Reading a nanobody interface on the protease Prp

An aspartate sits on a helix of our target, facing serines in the nanobody's CDR2 loop. Nearby, a phenylalanine on a strand and a tyrosine on the helix offer broad aromatic surfaces. The target is the ribosomal processing cysteine protease Prp from Lachnobacterium bovis, or possibly one domain of it. Every structure and outcome here is a computed prediction, with no laboratory measurement behind it.

Target sequence: MITTKFYKDKKSRLVGFTFDGHAEFADPGEDVVCAAVSTVVYATENAIDKLTKVRYSCGFKDGYVDLRVDTKCLRGRHDVQLLLRMLELSIIDIKNKYGEDYITISYEEV

Starting nanobody: QVQLVESGGGLVQAGGSLRLSCAASGYTDDDLLMGWYRQAPGKERELVAGISASGGSTYYADSVKGRFTISRDNAKNTVYLQMNSLKPEDTAVYYCAALSFGEGFRLYWGQGTQVTVSS

This is the structural model for those sequences.
Amino acid sequence: MITTKFYKDKKSRLVGFTFDGHAEFADPGEDVVCAAVSTVVYATENAIDKLTKVRYSCGFKDGYVDLRVDTKCLRGRHDVQLLLRMLELSIIDIKNKYGEDYITISYEEV
Amino acid sequence: QVQLVESGGGLVQAGGSLRLSCAASGYTDDDLLMGWYRQAPGKERELVAGISASGGSTYYADSVKGRFTISRDNAKNTVYLQMNSLKPEDTAVYYCAALSFGEGFRLYWGQGTQVTVSS
Repeated sequence: MITTKFYKDKKSRLVGFTFDGHAEFADPGEDVVCAAVSTVVYATENAIDKLTKVRYSCGFKDGYVDLRVDTKCLRGRHDVQLLLRMLELSIIDIKNKYGEDYITISYEEV
Repeated sequence: QVQLVESGGGLVQAGGSLRLSCAASGYTDDDLLMGWYRQAPGKERELVAGISASGGSTYYADSVKGRFTISRDNAKNTVYLQMNSLKPEDTAVYYCAALSFGEGFRLYWGQGTQVTVSS
């Protein structure tokens, strides 16, 4: 089971996410889904880092990523929203393709 | 395969400083999220500091904020951890780690370098 969670602020802007894809006994379908999800998550982090000036923090360990965007910076706010929405759409598409047995999506206001 | 080589560990008195280095090789992509972990005897390995591929974003554990600084020199594929105001509780094996693109969220680990802070 791969667990994804998106964080929203009080204005419903995306401000972060967590990915937890650690499975002690992954079947072949989970390996494919984990690879797909980790690729889009990494591409999103890389794009925020190299294509925007927005500050963020990224904690990580085996099978786990926690990324939070600094919402105090007005510059780049639109670009980061586009990137985070692209990630959200990609995760939804992966879930629709492989089903809820492999990936879940949840949301939390912070 | 990503290969990580740490250096700069040693014995230092409390209040002193050390600078750890981690040279990365064997990777054809510059997109490495990197960090430093530490493991004290009898404790779990913990993330101490992290740095984005560009060096523009950093992370620090609360226990080291204001004392440790992570940086990188991408021309040398090297990440540094400057450790100031060292305390005996900073004594641990320090590991360099990298998150490899295209292999899921798998971490590559260095061999570790011992840091010992005496009172």

Numbering runs sequentially along each chain, without an antibody scheme. Mutations are always in the nanobody, and each variant is built on and compared with the running best, initially the starting design.

Is S52I predicted to strengthen or weaken the complex?

Result: It weakens it greatly. In CDR2, the hydroxyl of S52 hydrogen-bonds to target D49, our aspartate. Isoleucine cannot do that, and no reliable binding pose emerges. A branched hydrocarbon is probably a poor neighbour for the carboxylate.

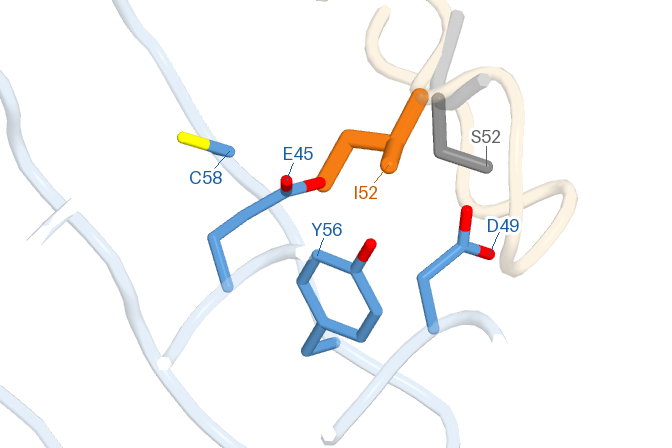
S52I overlaid on the earlier pose near target E45, D49, Y56 and C58, with the old side chain gray, the new one orange and target residues blue. Each close-up shows one of several predicted models, with close polar atoms joined by dashes; only those that persist from model to model count as bonds in the text.

How would you characterise the impact of G35D+R106K on the bound state?

Result: The modelled bound state is sharply destabilised. G35 in CDR1 only grazes target F60, as R106 in CDR3 grazes target D62. Such faint contacts explain little, though an aspartate crowded against an aromatic ring could be costly.

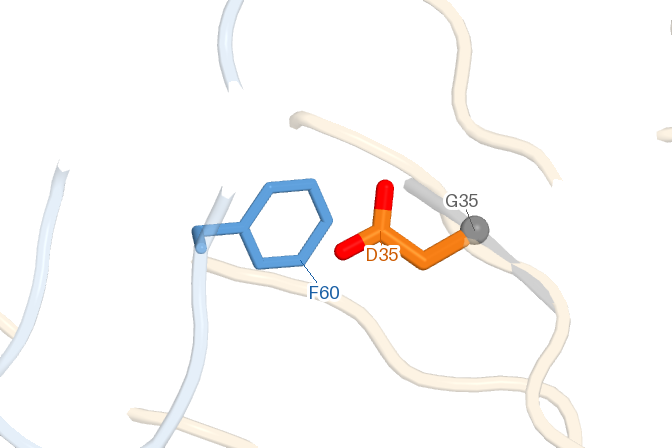
G35D overlaid on the earlier pose beside target F60.

Suppose we can afford only variants that improve binding. Does L33E+S54D qualify?

Result: It doesn't; predicted binding falls steeply. L33 in CDR1 lies against target E45 and F60, while S54 in CDR2 hydrogen-bonds to target D49 through both backbone and side chain. Each mutation brings an acid toward an acid, so repulsion is a reasonable inference.

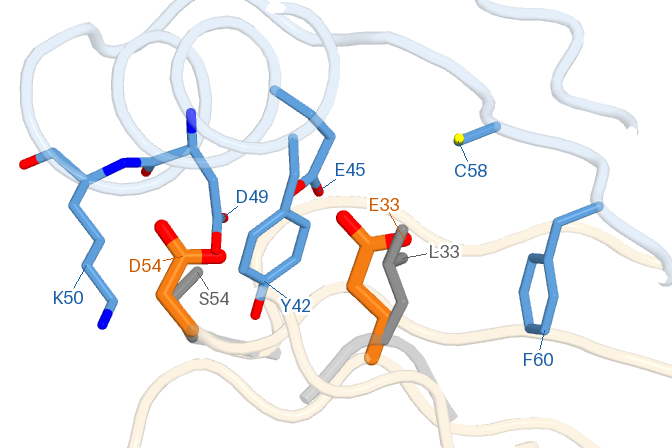
L33E+S54D overlaid on the earlier pose near target E45, D49 and F60.

Is L32F+S57D bad news for binding?

Result: Yes, the prediction is much worse. L32 in CDR1 has no lasting contact with the target. S57 in CDR2 rests against target Y56 and hydrogen-bonds to its backbone. An aspartate there may clash electrostatically with target D49, although we cannot clear the new phenylalanine of blame.

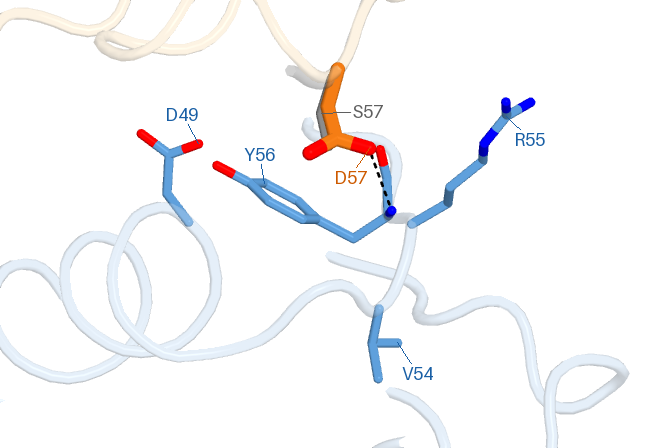
S57D with target D49, R55 and Y56.

Does S57F+F105V strengthen or weaken the complex?

Result: It weakens it considerably in the prediction. Phenylalanine at 57 lacks the serine's hydroxyl. Meanwhile, F105 in CDR3 nestles among target F19, S38, V41, G63 and V65, a largely nonpolar pocket that valine is probably too short to fill. Either change could account for the loss.

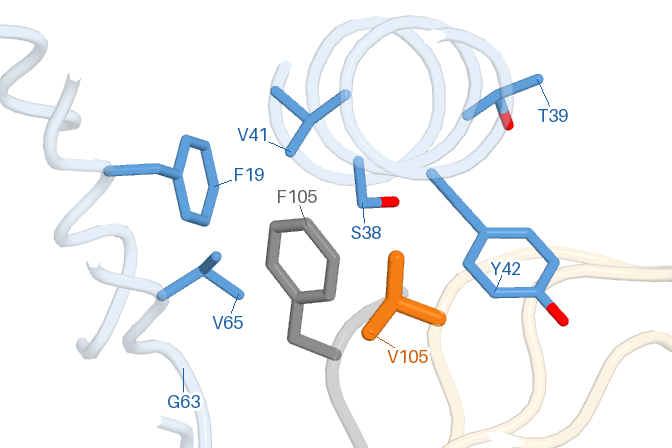
F105V overlaid on the earlier pose among target F19, S38, V41, G63 and V65.

What does L32G+L107F do to the bound state?

Result: It is predicted to be far less stable. L107 in CDR3 lies along target F60, K61 and D62, with a backbone hydrogen bond to the last. A rigid ring may fit badly there, or glycine at 32 may loosen CDR1.

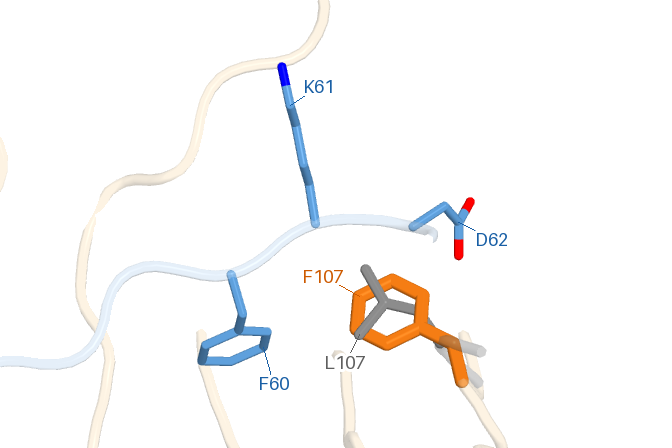
L107F overlaid on the earlier pose beside target F60, K61 and D62.

If only improvements are worth making, does F101Y+F105Y qualify?

Result: It qualifies; predicted binding goes up, and this becomes the running best. Both CDR3 rings gain a hydroxyl. F101 touches target T39 and Y42, and Y101 keeps the Y42 contact. Y105 stays against target S38, V41 and V65, loses touch with F19 and G63 in this model, and now contacts Y42 and hydrogen-bonds to its backbone. Keeping the rings while adding a polar bond may help, but neither mutation is tested alone.

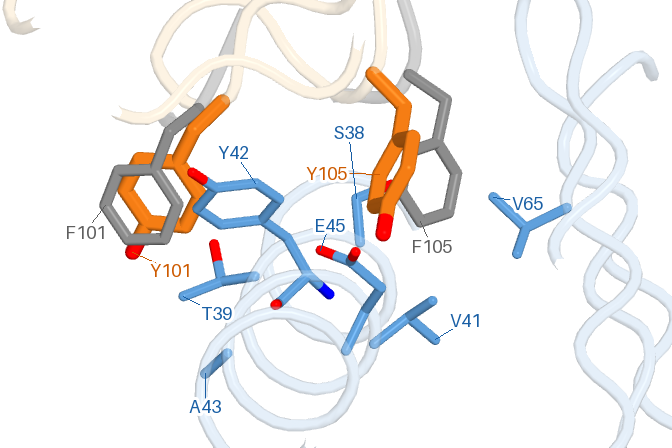
F101Y+F105Y with target S38, T39, V41, Y42 and V65.

Should we expect bad news from D31I+S54W?

Result: Yes, modelled binding drops heavily. D31 in CDR1 forms a salt bridge with target K50, which isoleucine cannot preserve. Tryptophan replaces the small S54 hydroxyl at target D49 with a bulky ring system. Both changes plausibly disrupt the polar hold on the helix.

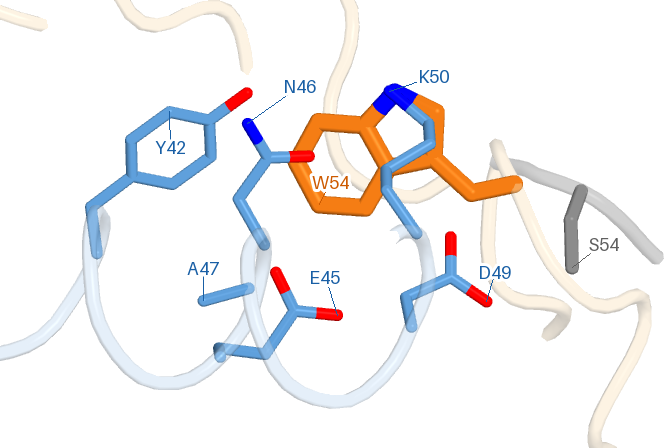
S54W overlaid on the earlier pose near target E45, D49 and K50.

Does S57N make the complex stronger or weaker?

Result: Stronger, according to the prediction, and it joins the running best. N57 retains the serine's contact and backbone bond with target Y56, while also touching R55 and hydrogen-bonding to D49. Its neutral amide seems long enough to link strand and helix, and can donate to a carboxylate where the earlier aspartate could not.

Elsewhere, nanobody L33 gains contact with target E45 and C58, and the nanobody's G104 backbone bonds to target S38. Its G56 backbone loses a bond to target R55.

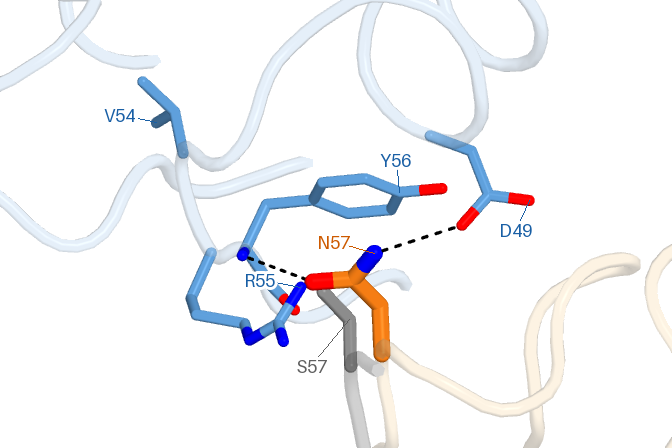
S57N with target D49, R55 and Y56.

How does the bound state respond to L33I+G35V?

Result: The prediction shows it badly destabilised. L33 now lies across target E45, C58 and F60, with nanobody G35 just brushing F60. Both replacements are hydrophobic but branch close to the backbone, so shape or crowding is the likely difficulty.

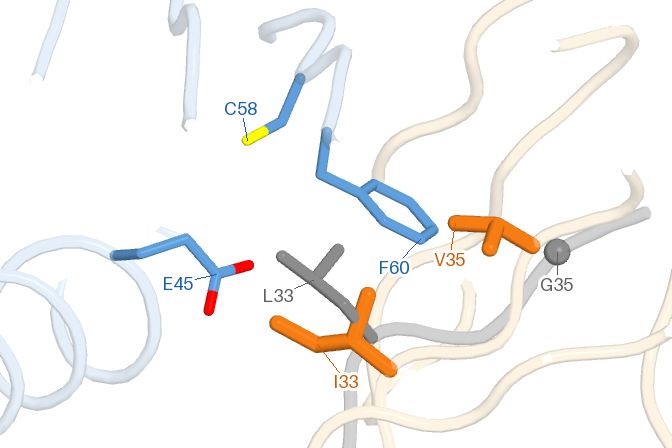
L33I+G35V overlaid on the earlier pose near target E45, C58 and F60.

Does S52F+Y101Q earn a place among variants that improve binding?

Result: It doesn't; expected binding is far lower. Position 52 again loses its hydroxyl for target D49. Glutamine also removes the Y101 ring, which by now covers target S38, T39 and Y42. The outcome echoes S52I, though the lost packing may contribute.

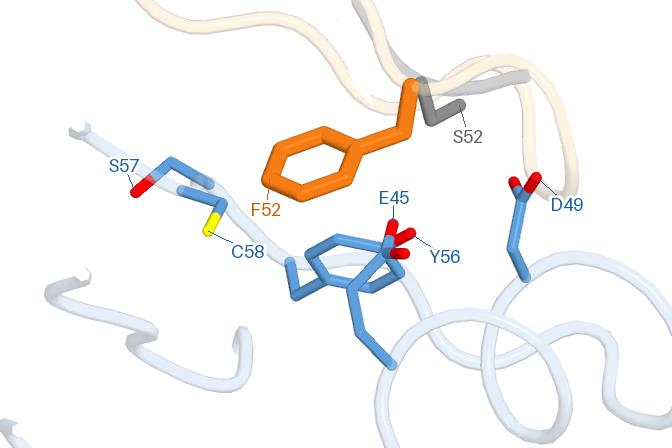
S52F overlaid on the earlier pose near target E45, D49 and Y56.

Is N57R+Y101V unwelcome news for the nanobody?

Result: Yes, its predicted binding is much poorer. Arginine might seem a natural partner for target D49, but it is far longer than N57 and sits near target R55, another positive charge. Valine at 101 also offers less surface to the helix, so the cause remains open.

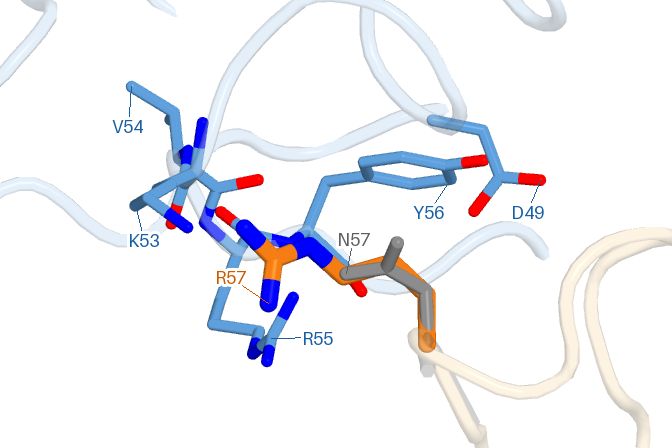
N57R overlaid on the earlier pose near target D49, R55 and Y56.

Would S52D+R106L strengthen or weaken the complex?

Result: The modelled complex weakens markedly. Aspartate is small and polar, yet it replaces the S52 donor with a charge that should repel target D49. R106 only skims target D62, so its contacts say little about the leucine.

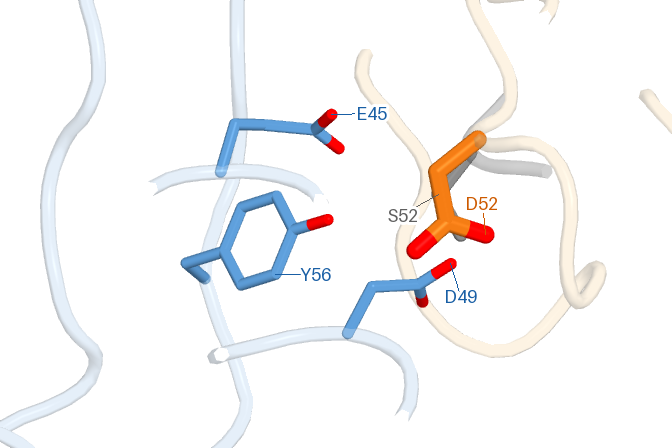
S52D overlaid on the earlier pose near target E45, D49 and Y56.

How would you describe the effect of L33K+S52G on the bound state?

Result: It is severely destabilised in the model. Lysine at 33 could in principle pair with target E45, but it places a charge where leucine covers C58 and F60. Glycine at 52 removes the hydroxyl without adding bulk, which suggests that smallness may not suffice, though the lysine confounds the comparison.

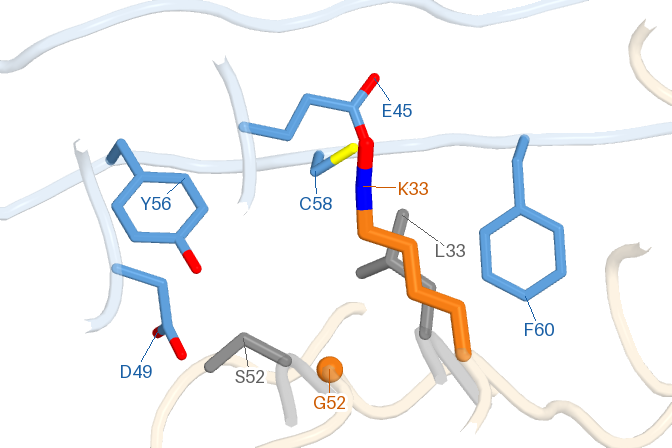
L33K+S52G with target E45, D49, C58 and F60.

With our budget reserved for improvements, does Y59Q qualify?

Result: It doesn't; predicted binding goes down a long way. Y59 in CDR2 lies on target C58 and G59. Glutamine touches target S57 and C58 and gains a hydrogen bond to the C58 backbone, but the pose shifts. Nanobody L99 and Y101 pick up target Y42 and N46 respectively, while L33 loses target C58 and framework L47 loses target G59 and F60. The new contacts apparently cannot repay the packing lost along the strand.

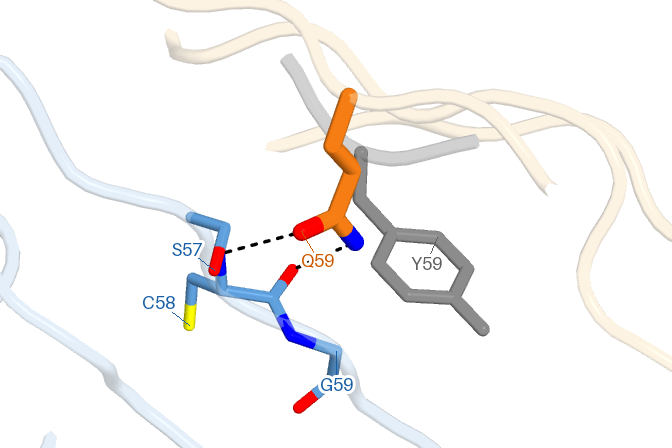
Y59Q with target S57, C58 and G59.

Is G56R+Y105F bad news for binding?

Result: No, the prediction is good news, and this becomes the running best. G56 in CDR2 scarcely meets target R55, whereas R56 hydrogen-bonds to the backbones of target D49 and T52, near the helix's end, where carbonyls suit a positive donor. Restoring F105 gives up the bond to target Y42 but keeps the packing on S38, V41, G63 and V65 and the backbone bond to G63, all present beforehand. The arginine's bonds are a plausible explanation, but its effect is not isolated.

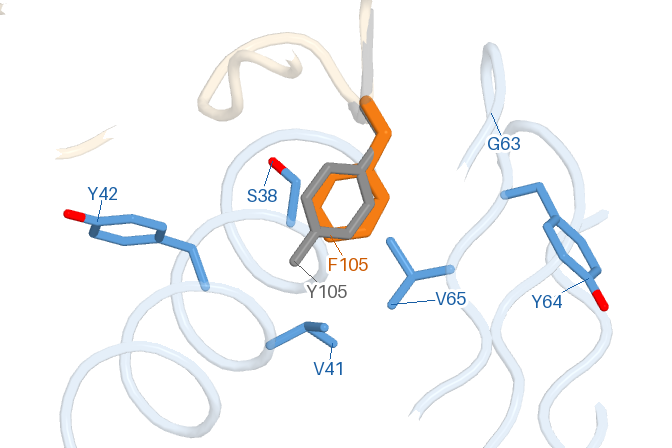
Y105F with target S38, V41, Y42, G63 and V65.

The best design overall therefore carries G56R+S57N+F101Y. It is predicted to bind far better than the start, with a confidently modelled interface.

Final nanobody: QVQLVESGGGLVQAGGSLRLSCAASGYTDDDLLMGWYRQAPGKERELVAGISASGRNTYYADSVKGRFTISRDNAKNTVYLQMNSLKPEDTAVYYCAALSYGEGFRLYWGQGTQVTVSS

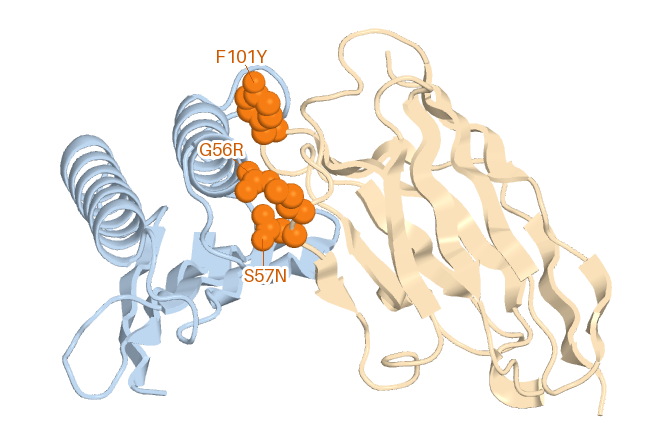
The whole final complex, target pale blue and nanobody pale orange, with side chains that differ from the start as orange spheres.

So what does this target want? Around target D49, the predictions favor hydrogen-bond donors: small serines at nanobody positions 52 and 54, asparagine at 57, and probably arginine at 56 reaching the backbone. Nanobody D31 supplies the partner for target K50.

Along the strand from target C58 to F60, they favor nonpolar packing from nanobody L33, L47, Y59 and L99, with L107 continuing toward target D62 and framework Y37 bonding to the target F60 backbone. In CDR3 they favor aromatic rings: tyrosine at 101 against target Y42, and phenylalanine or tyrosine at 105 against target V41 and V65.

They argue against replacing S52 with isoleucine or trading the ring at 59 for glutamine. More tentatively, since the evidence comes from paired mutations, they disfavor acids facing target E45 and D49, bulky rings at 52, 54 or 57, side chains added at 35, and the loss of the rings at 101 and 105.